Designing a minibinder against Protein phnO

The target is Protein phnO from Spirosomataceae, possibly a single domain of it: MGVVKAPTGELTAPILSFTMLRPATSDDLPFVYESLCDLEETTLPYPAFERIYHANLSNSAVRYVLAEADNVPVGFASCHVQLLLHHAGPVAEIQELYVRPDYRSQGVGQQLIEWFMDEARQAGWVHLEVTSNRKRQRTHAFYERLGLVWTSHKFVWKPDSHFDEMGSTP

The starting binder has 63 residues: GIVAIKTVIVVRGDTFKAKVTYYYEDENGEERIAKEEDVKDKLELLERWKEQVTKIFDWYMSQ

Computed backbone of the complex, before any changes:
């Protein structure tokens, strides 16, 4: 937890903290870019990132949410809604969830997920999905505590680009 | 006693919601929830946490 204690029990008054969750804006781009570069452990191509960010801000099927702690941005989450035939309705998927390392374990991630859960209840989404790598056991426990159930695996195929000249083998 | 009070404010369109969570420290030094309160009234929230909430509201109203 995020409580800092004095060695001799000087903590006699509670620590007060405020978190605000709000829709992301265009002004949040620098924070979101830095956050997702950290999340992916790489420098993402900025021109493509910028174009996608602004396109998705104006896309009514996409939700970008910002978390601030005491007026400082500390977290970001994204959700994409699709109308799916086999679910007969809208299904939302969380595509990114990031909390700054120095604010982890303070409940910010849970609050970001709860934002989308609340919207799912209000908008009547069939359900809310997130894909988690099975190697991240702590992440799985986090989602399970929030009431998400692990139900499936994801298969991924990456195109071997055309410049492999059709001669490339797997 | 209570060791932390955390307030989460959610602003979505015309909707204002706040949740105030009071934490105590258990025998292992972990924060545990003692109490949660839902606050739907900006005036009530302001009464509770005037100084810190006012900073957040001033920022919100300036957007």
């Amino acid at each position: 937890m995020g409580v800092v204690k004095a060695p001799t029990g000087e903590l006699t008054a509670p620590i007060l903290s405020f978190t605000m969750l709000r829709p992301a804006t265009s002004d949040d781009l620098p924070f979101v870019y830095e956050s997702l570069c950290d999340l992916e452990e790489t420098t993402l191509p900025y021109p493509a990132f910028e174009r996608i960010y602004h396109a998705n801000l104006s896309n009514s099927a996409v939700r970008y949410v910002l978390a601030e702690a005491d007026n400082v941005p500390v977290g970001f989450a994204s959700c994409h809604v699709q109308l799916l035939l086999h679910h007969a309705g809208p299904v939302a998927e969380i595509q990114e969830l990031y909390v700054r390392p120095d604010y982890r374990s303070q409940g910010v991630g849970q609050q970001l997920i709860e934002w989308f859960m609340d919207e799912a209840r209000q908008a009547g989404w069939v359900h809310l999905e997130v894909t988690s790598n099975r190697k991240r056991q702590r992440t799985h426990a986090f989602y399970e505590r929030l009431g998400l159930v692990w139900t499936s695996h994801k298969f991924v195929w990456k195109p071997d680009s055309h410049f492999d000249e059709m001669g490339s083998t797997p | 006693g209570i060791v932390a009070i955390k307030t989460v404010i959610v602003v979505r369109g015309d909707t204002f919601k706040a949740k105030v969570t009071y934490y105590y420290e258990d025998e292992n030094g972990e924060e545990r929830i003692a109490k949660e309160e839902d606050v739907k009234d900006k005036l009530e929230l302001l009464e509770r946490w005037k100084e810190q909430v006012t900073k957040i509201f001033d920022w919100y109203m300036s957007q």

The binder's first strand pairs through backbone hydrogen bonds with a target strand running from Ile15 to Leu21. Nearby target side chains offer a greasy patch (Leu16, Phe18, Met20) and a helix face (Gln111, Trp115, Asp118). All structures and binding effects here are computed, and none is measured. Mutated residues always belong to the binder, and the partners they touch belong to the target.

1. What happens with isoleucine in place of Ala4, which grazes the target's Val3, Pro14 and Ile15, and phenylalanine in place of Gln52, which has no steady partner? The design is a poorer predicted binder than the start. No reliable binding arrangement emerges, so we cannot say which larger side chain is responsible.

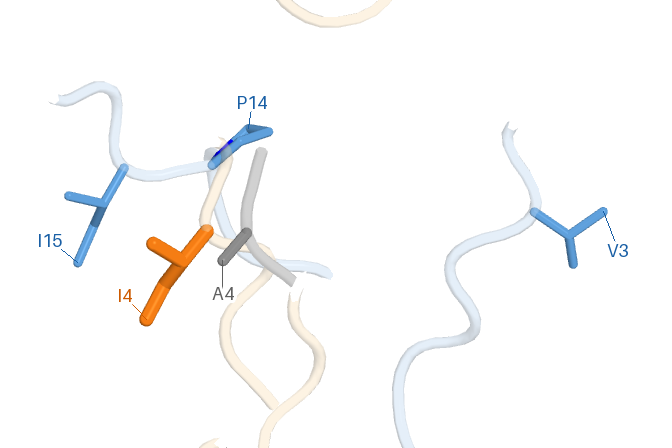
Isoleucine in place of Ala4 near target Val3, Pro14 and Ile15, with the old side chain gray, the new one orange and target residues blue. The close-ups each come from a single predicted structure, whose polar contacts are dashed; some don't hold up in repeat predictions, and the text doesn't count them.

2. How about valine in place of Thr7, lysine in place of Val10 and leucine in place of Glu31? The old residues lie against the target's Phe18, Trp115 and Val3, respectively. The combination is predicted to be advantageous and becomes the best design so far. Val7 keeps the Phe18 contact and the backbone bonds to Ser17 and Thr19. Lys10 touches Leu21 and Trp115 and forms a salt bridge with Asp118, while Leu31 adds Met1. Greasier packing and the charge pair could both contribute.

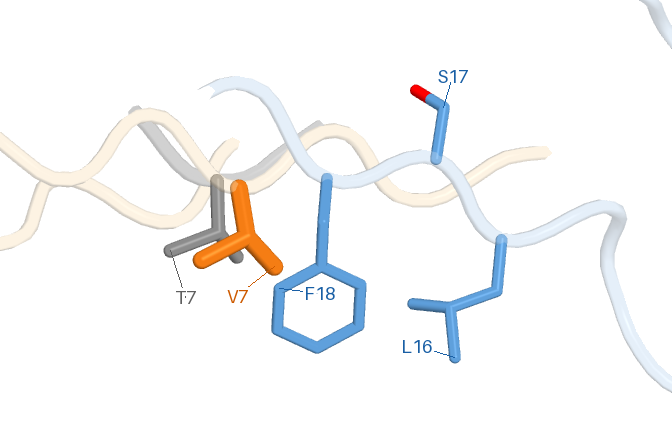
Valine in place of Thr7, with target Leu16, Ser17 and Phe18.

3. What follows from phenylalanine in place of Val11, whose backbone bonds to Leu21, and leucine in place of Gln63, which has no regular contact? The pair is predicted to be severely damaging. The binder finds no convincing position, perhaps because a ring crowds the end of the paired strands.

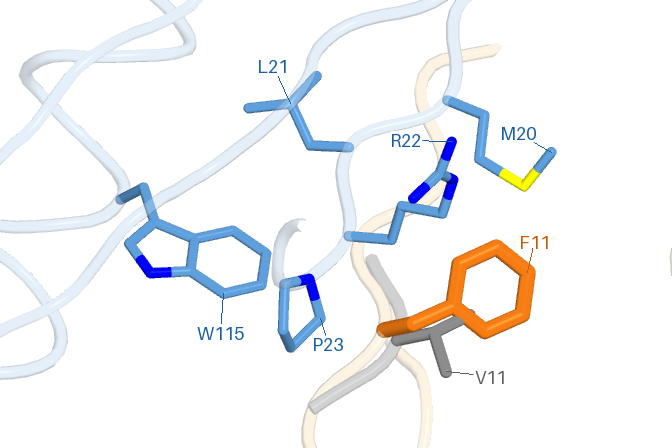
Phenylalanine in place of Val11, with target Met20, Leu21, Arg22 and Trp115.

4. Ile9 rests on the target's Phe18 and Met20, and Lys55 brushes Asn71. What if we put threonine in place of Ile9 and glutamine in place of Lys55? This is predicted to destabilize the complex. Thr9 keeps its backbone bonds and Phe18 but loses Met20, and Gln55 has no steady partner. A shorter, more polar side chain probably covers the greasy patch less well.

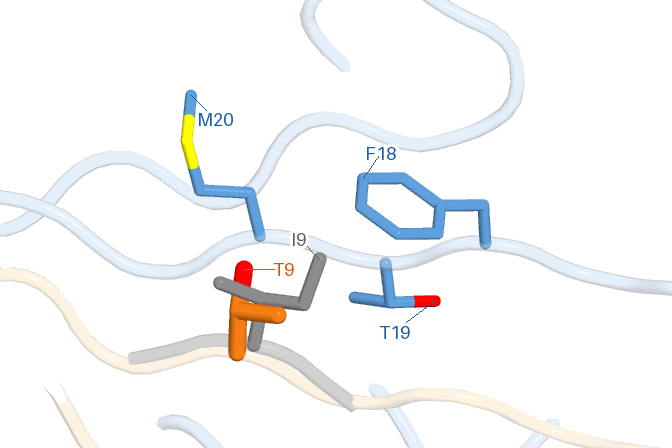
Threonine in place of Ile9, with target Phe18, Thr19 and Met20.

5. What about isoleucine in place of Val7, on Phe18, with leucine in place of Trp49, on Leu16 and Phe18? A poorer predicted binder results. Ile7 makes the same contacts as valine, but Leu49 no longer reaches Leu16, and the binder's Ile9 leaves Phe18. Thinner cover of this patch may outweigh new contacts with the target's Leu11 and Ala13.

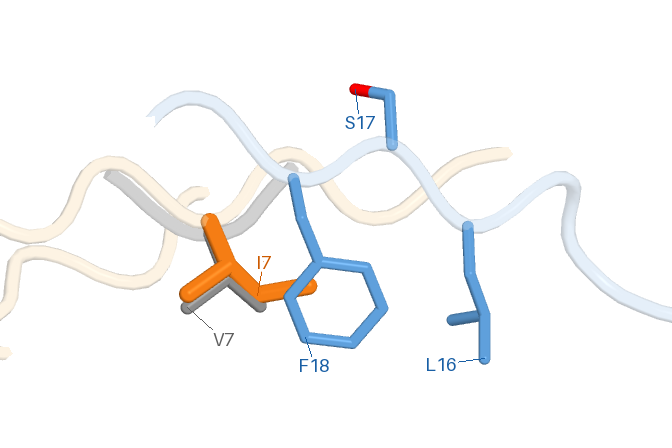
Isoleucine in place of Val7, with target Leu16, Ser17 and Phe18.

6. How does the binder fare with threonine in place of Val7, against Phe18, and aspartate in place of Gly29, which lacks a stable contact? The mutations are predicted to be strongly damaging, and the complex cannot be modelled with confidence. The starting design binds in the model with Thr7, so its hydroxyl is not a full explanation. Losing glycine's flexibility might also matter.

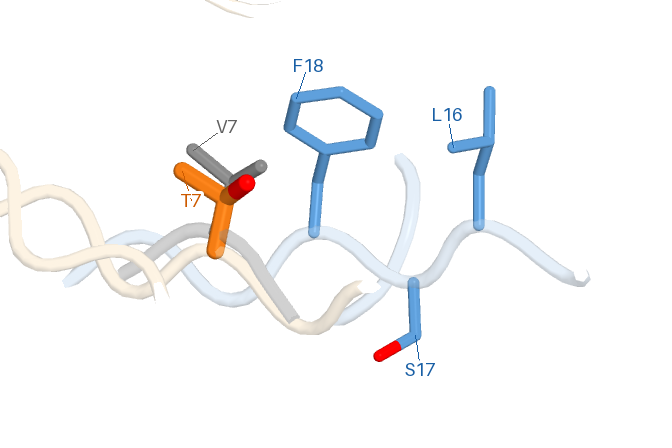
Threonine in place of Val7, with target Leu16, Ser17 and Phe18.

7. Val7 touches the target's Phe18, Leu31 touches Met1 and Val3, and Gln52 now touches Leu16 and Phe18. What comes of lysine in place of Val7, tryptophan in place of Leu31 and valine in place of Gln52? This is a far poorer predicted binder, with no dependable placement. A charge on the greasy patch is a plausible cause, though three mutations share the result.

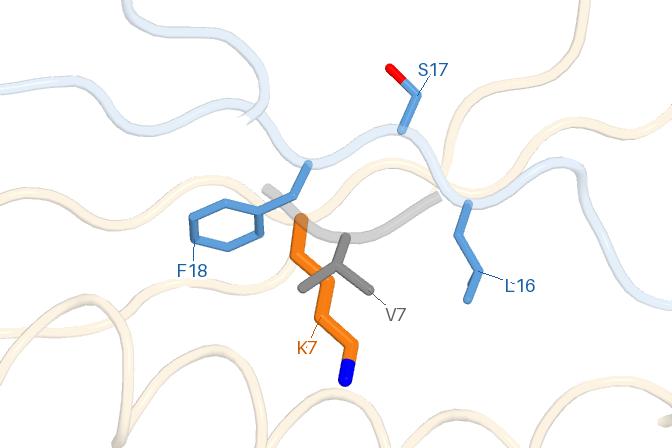
Lysine in place of Val7, with target Leu16, Ser17 and Phe18.

8. What do we get from leucine in place of Ile2, which lies on Pro14, and proline in place of Lys17, which skims Gln122? They are predicted to destabilize the complex greatly, leaving its geometry uncertain. Proline lacks a backbone NH and may disrupt the binder's second strand.

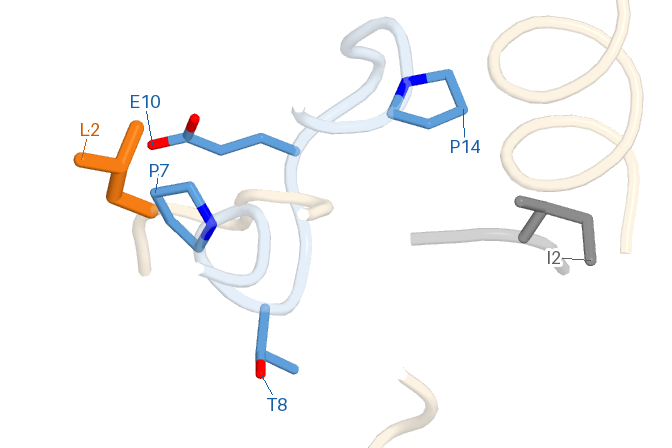
Leucine in place of Ile2, laid onto the earlier design's pose, with target Pro7, Glu10 and Pro14.

9. What if threonine in place of Val7, on Phe18, comes with tyrosine in place of Trp59, which leans on Met20 and Arg22? The design is a much poorer predicted binder and has no trustworthy arrangement. Both returns to threonine fare badly, which hints that valine suits this version of the binder, although neither tests it alone.

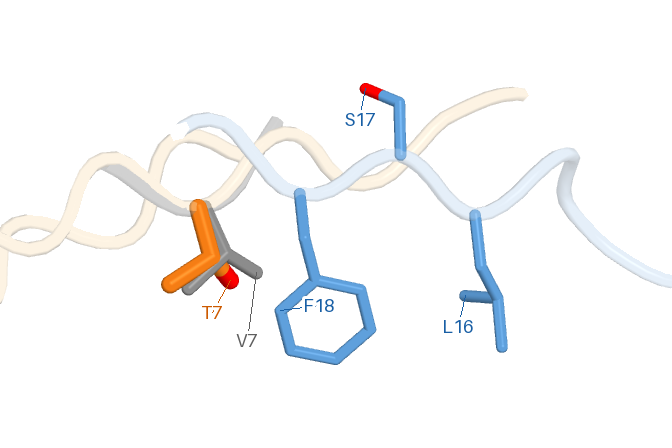
Threonine in place of Val7, beside target Leu16, Ser17 and Phe18.

10. Val11 bonds to the backbone of Leu21, and Glu25 forms a salt bridge with the target's Lys5. What is the effect of glutamine in place of each? It is predicted to be damaging. Gln11 keeps the bond and adds Met20, while Gln25 loses the bridge. Glutamine favors strands less than valine does, which may contribute.

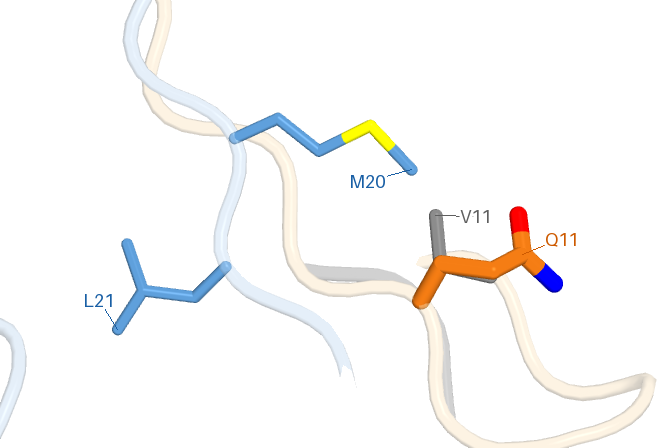
Glutamine in place of Val11, with target Met20 and Leu21.

11. Where do we land with threonine in place of Val8, which meets Gln111, and alanine in place of Leu31, which meets the target's Met1 and Val3? The pair is predicted to destabilize the complex severely, and no clear binding mode appears. Both mutations remove nonpolar surface, a possible reason.

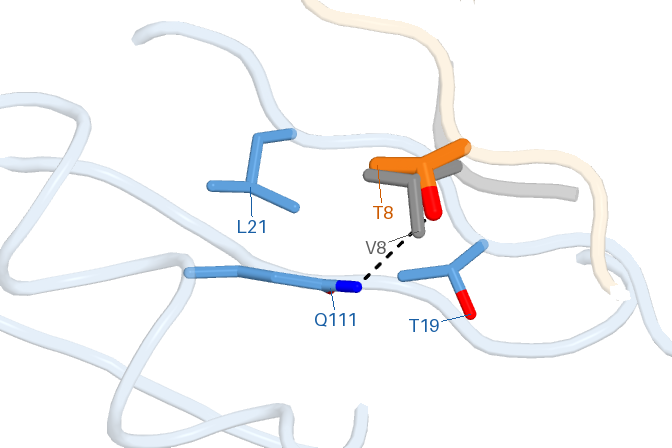
Threonine in place of Val8, with target Thr19, Leu21 and Gln111.

12. What about leucine in place of Ile2, glutamate in place of Val8 and glutamate in place of Tyr23? The originals contact the target's Pro14, Gln111 and Met1, respectively. The set is predicted to be very damaging, with the binder's position unresolved. Position 8 may prefer a nonpolar residue, but Leu2 also appears in an earlier large loss.

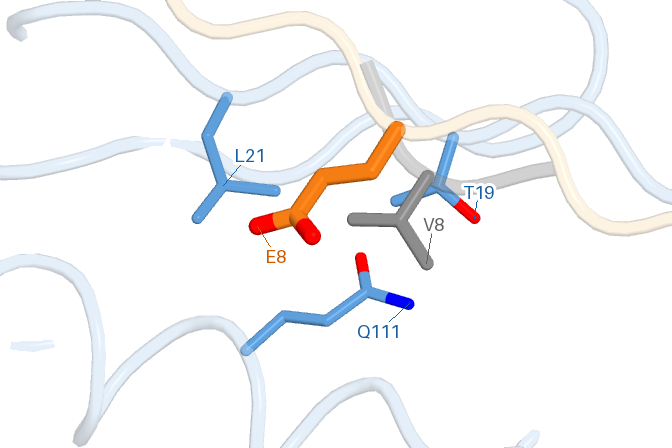
Glutamate in place of Val8, with target Thr19, Leu21 and Gln111.

13. What happens with lysine in place of Glu25, the partner of the target's Lys5, and glutamine in place of Met61, which has no steady contact? This is a better predicted binder and becomes the best design so far. Neither new residue holds on to the target, so the gain may be indirect: the binder's Tyr60 now meets Met20 and Arg22, and Trp59 meets Glu68. The bridge to Lys5 appears dispensable.

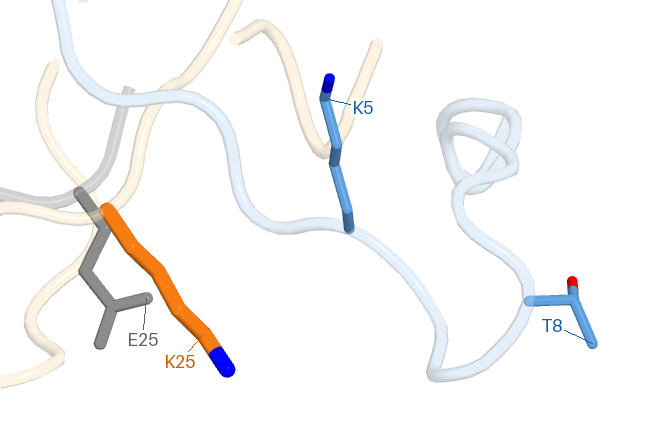
Lysine in place of Glu25, with target Lys5 and Thr8.

14. Ile2 lies on Pro14, Val11 bonds to Leu21, and Gln63 grazes the target's Thr25 and Asp27. How do phenylalanine in place of Ile2, isoleucine in place of Val11 and glutamate in place of Gln63 perform? They make a far poorer predicted binder that cannot be placed reliably. Extra bulk or repulsion from Asp27 could be responsible.

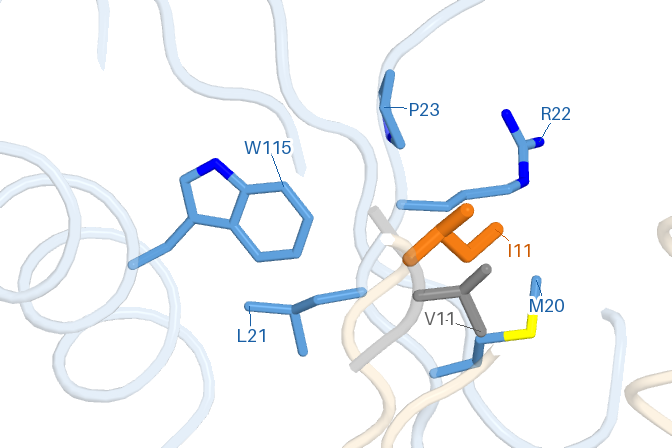
Isoleucine in place of Val11, laid onto the earlier design's pose, with target Met20, Leu21, Arg22 and Trp115.

15. What follows from lysine in place of Arg12, on Trp115, and tyrosine in place of Trp59, now on Arg22 and Glu68? The pair is predicted to stabilize the complex greatly, giving a new best design so far. Lys12 stays on Trp115, Tyr59 has no steady partner, and the binder shifts. Its Ala4 gains Ile15 and its Val11 gains Met20 and Arg22, while some contacts with Pro14 and Phe18 go. The new seating may explain the gain, and Tyr59 alone seems an unlikely cause of the loss in design 9.

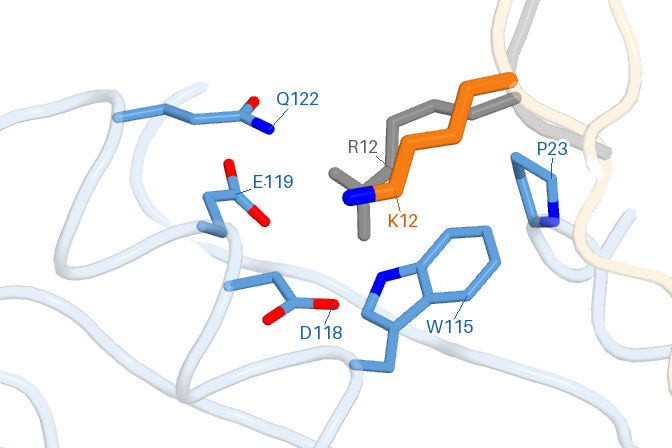
Lysine in place of Arg12, with target Trp115, Asp118 and Glu119.

16. What about proline in place of Ala4, on Ile15, and leucine in place of Lys12, on Trp115? These are predicted to be highly damaging, and no credible complex forms in the model. Proline may strain the strand, and leucine removes a positive charge near the target's Asp118 and Glu119.

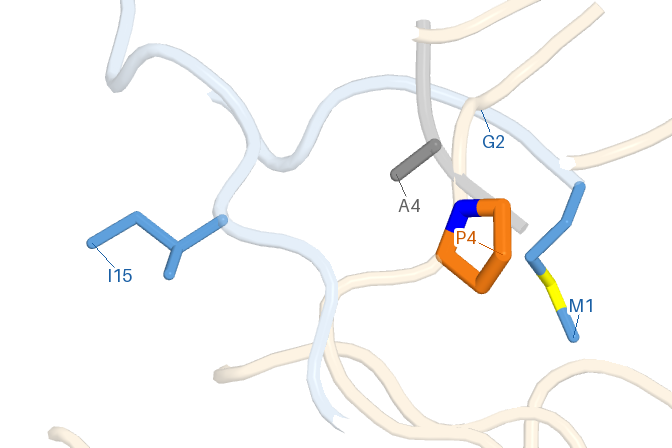
Proline in place of Ala4, with target Met1, Gly2 and Ile15.

17. And if proline in place of Ala4, on Ile15, comes with alanine in place of Val7, on Phe18? The design is a poorer predicted binder. Pro4 only grazes Ile15, and Ala7 keeps its contacts with a smaller side chain, so looser packing is a likely reason. The strands still pair despite proline, suggesting that Leu12 contributes to the larger loss in design 16.

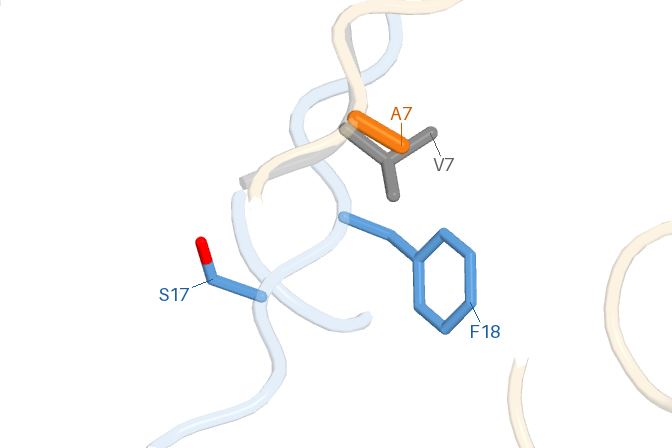
Alanine in place of Val7, with target Ser17 and Phe18.

18. Lys10 lies on Trp115 and pairs with Asp118, while Glu30 has no regular partner. What results from phenylalanine in place of Lys10 and isoleucine in place of Glu30? The mutations are predicted to destabilize the complex. Phe10 touches Leu21 and Trp115 but cannot form the salt bridge, and Ile30 finds no steady contact. The binder shifts, losing packing against Ile15, Phe18 and Arg22. Its Lys12 and Lys17 form bridges to Glu119 and Asp118, which apparently do not compensate.

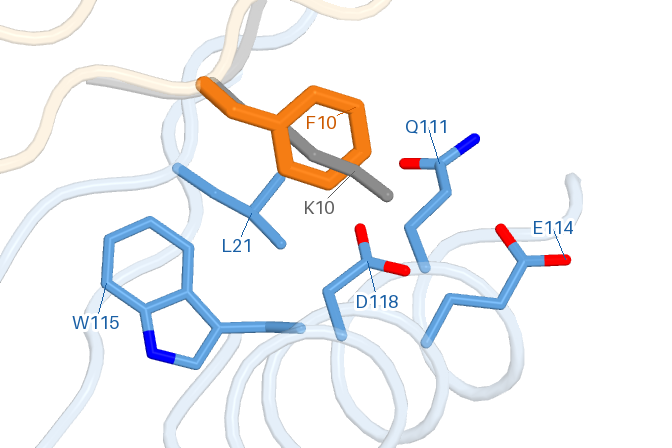
Phenylalanine in place of Lys10, with target Leu21, Trp115 and Asp118.

Design 15 is the best overall, a far better predicted binder than the start, with a confidently modelled interface. It carries Val7, Lys10 and Leu31 from design 2, Lys25 and Gln61 from design 13, and its own Lys12 and Tyr59: GIVAIKVVIKVKGDTFKAKVTYYYKDENGELRIAKEEDVKDKLELLERWKEQVTKIFDYYQSQ

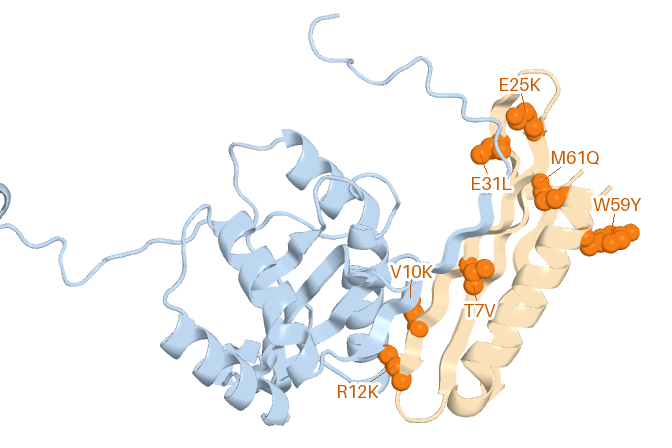
The final complex, with the target pale blue, the binder pale orange and side chains that differ from the start as orange spheres.

So what does this target want? The predictions favor a binder strand whose positions 3, 5, 7, 9 and 11 bond to the target's backbone from Ile15 to Leu21. Its side chains are best kept compact and nonpolar: Ala4 on Ile15, Ile5 on Leu16, Val7 on Phe18, Val8 on Gln111, Ile9 on Met20, and Val11 on Met20 and Arg22. Lysines suit positions 10 and 12, where both lie on the target's Trp115 and Lys10 pairs with Asp118. The binder's helix adds cover from Pro14 to Phe18 through Lys50, Val53, Thr54, Phe57 and Gln61.

The predictions disfavor proline in the strands, polar or charged replacements at positions 7 to 9, larger residues at 4 and 11, and the loss of positive charge at 10 or 12. Every design changes at least two residues, so each of these preferences remains an inference.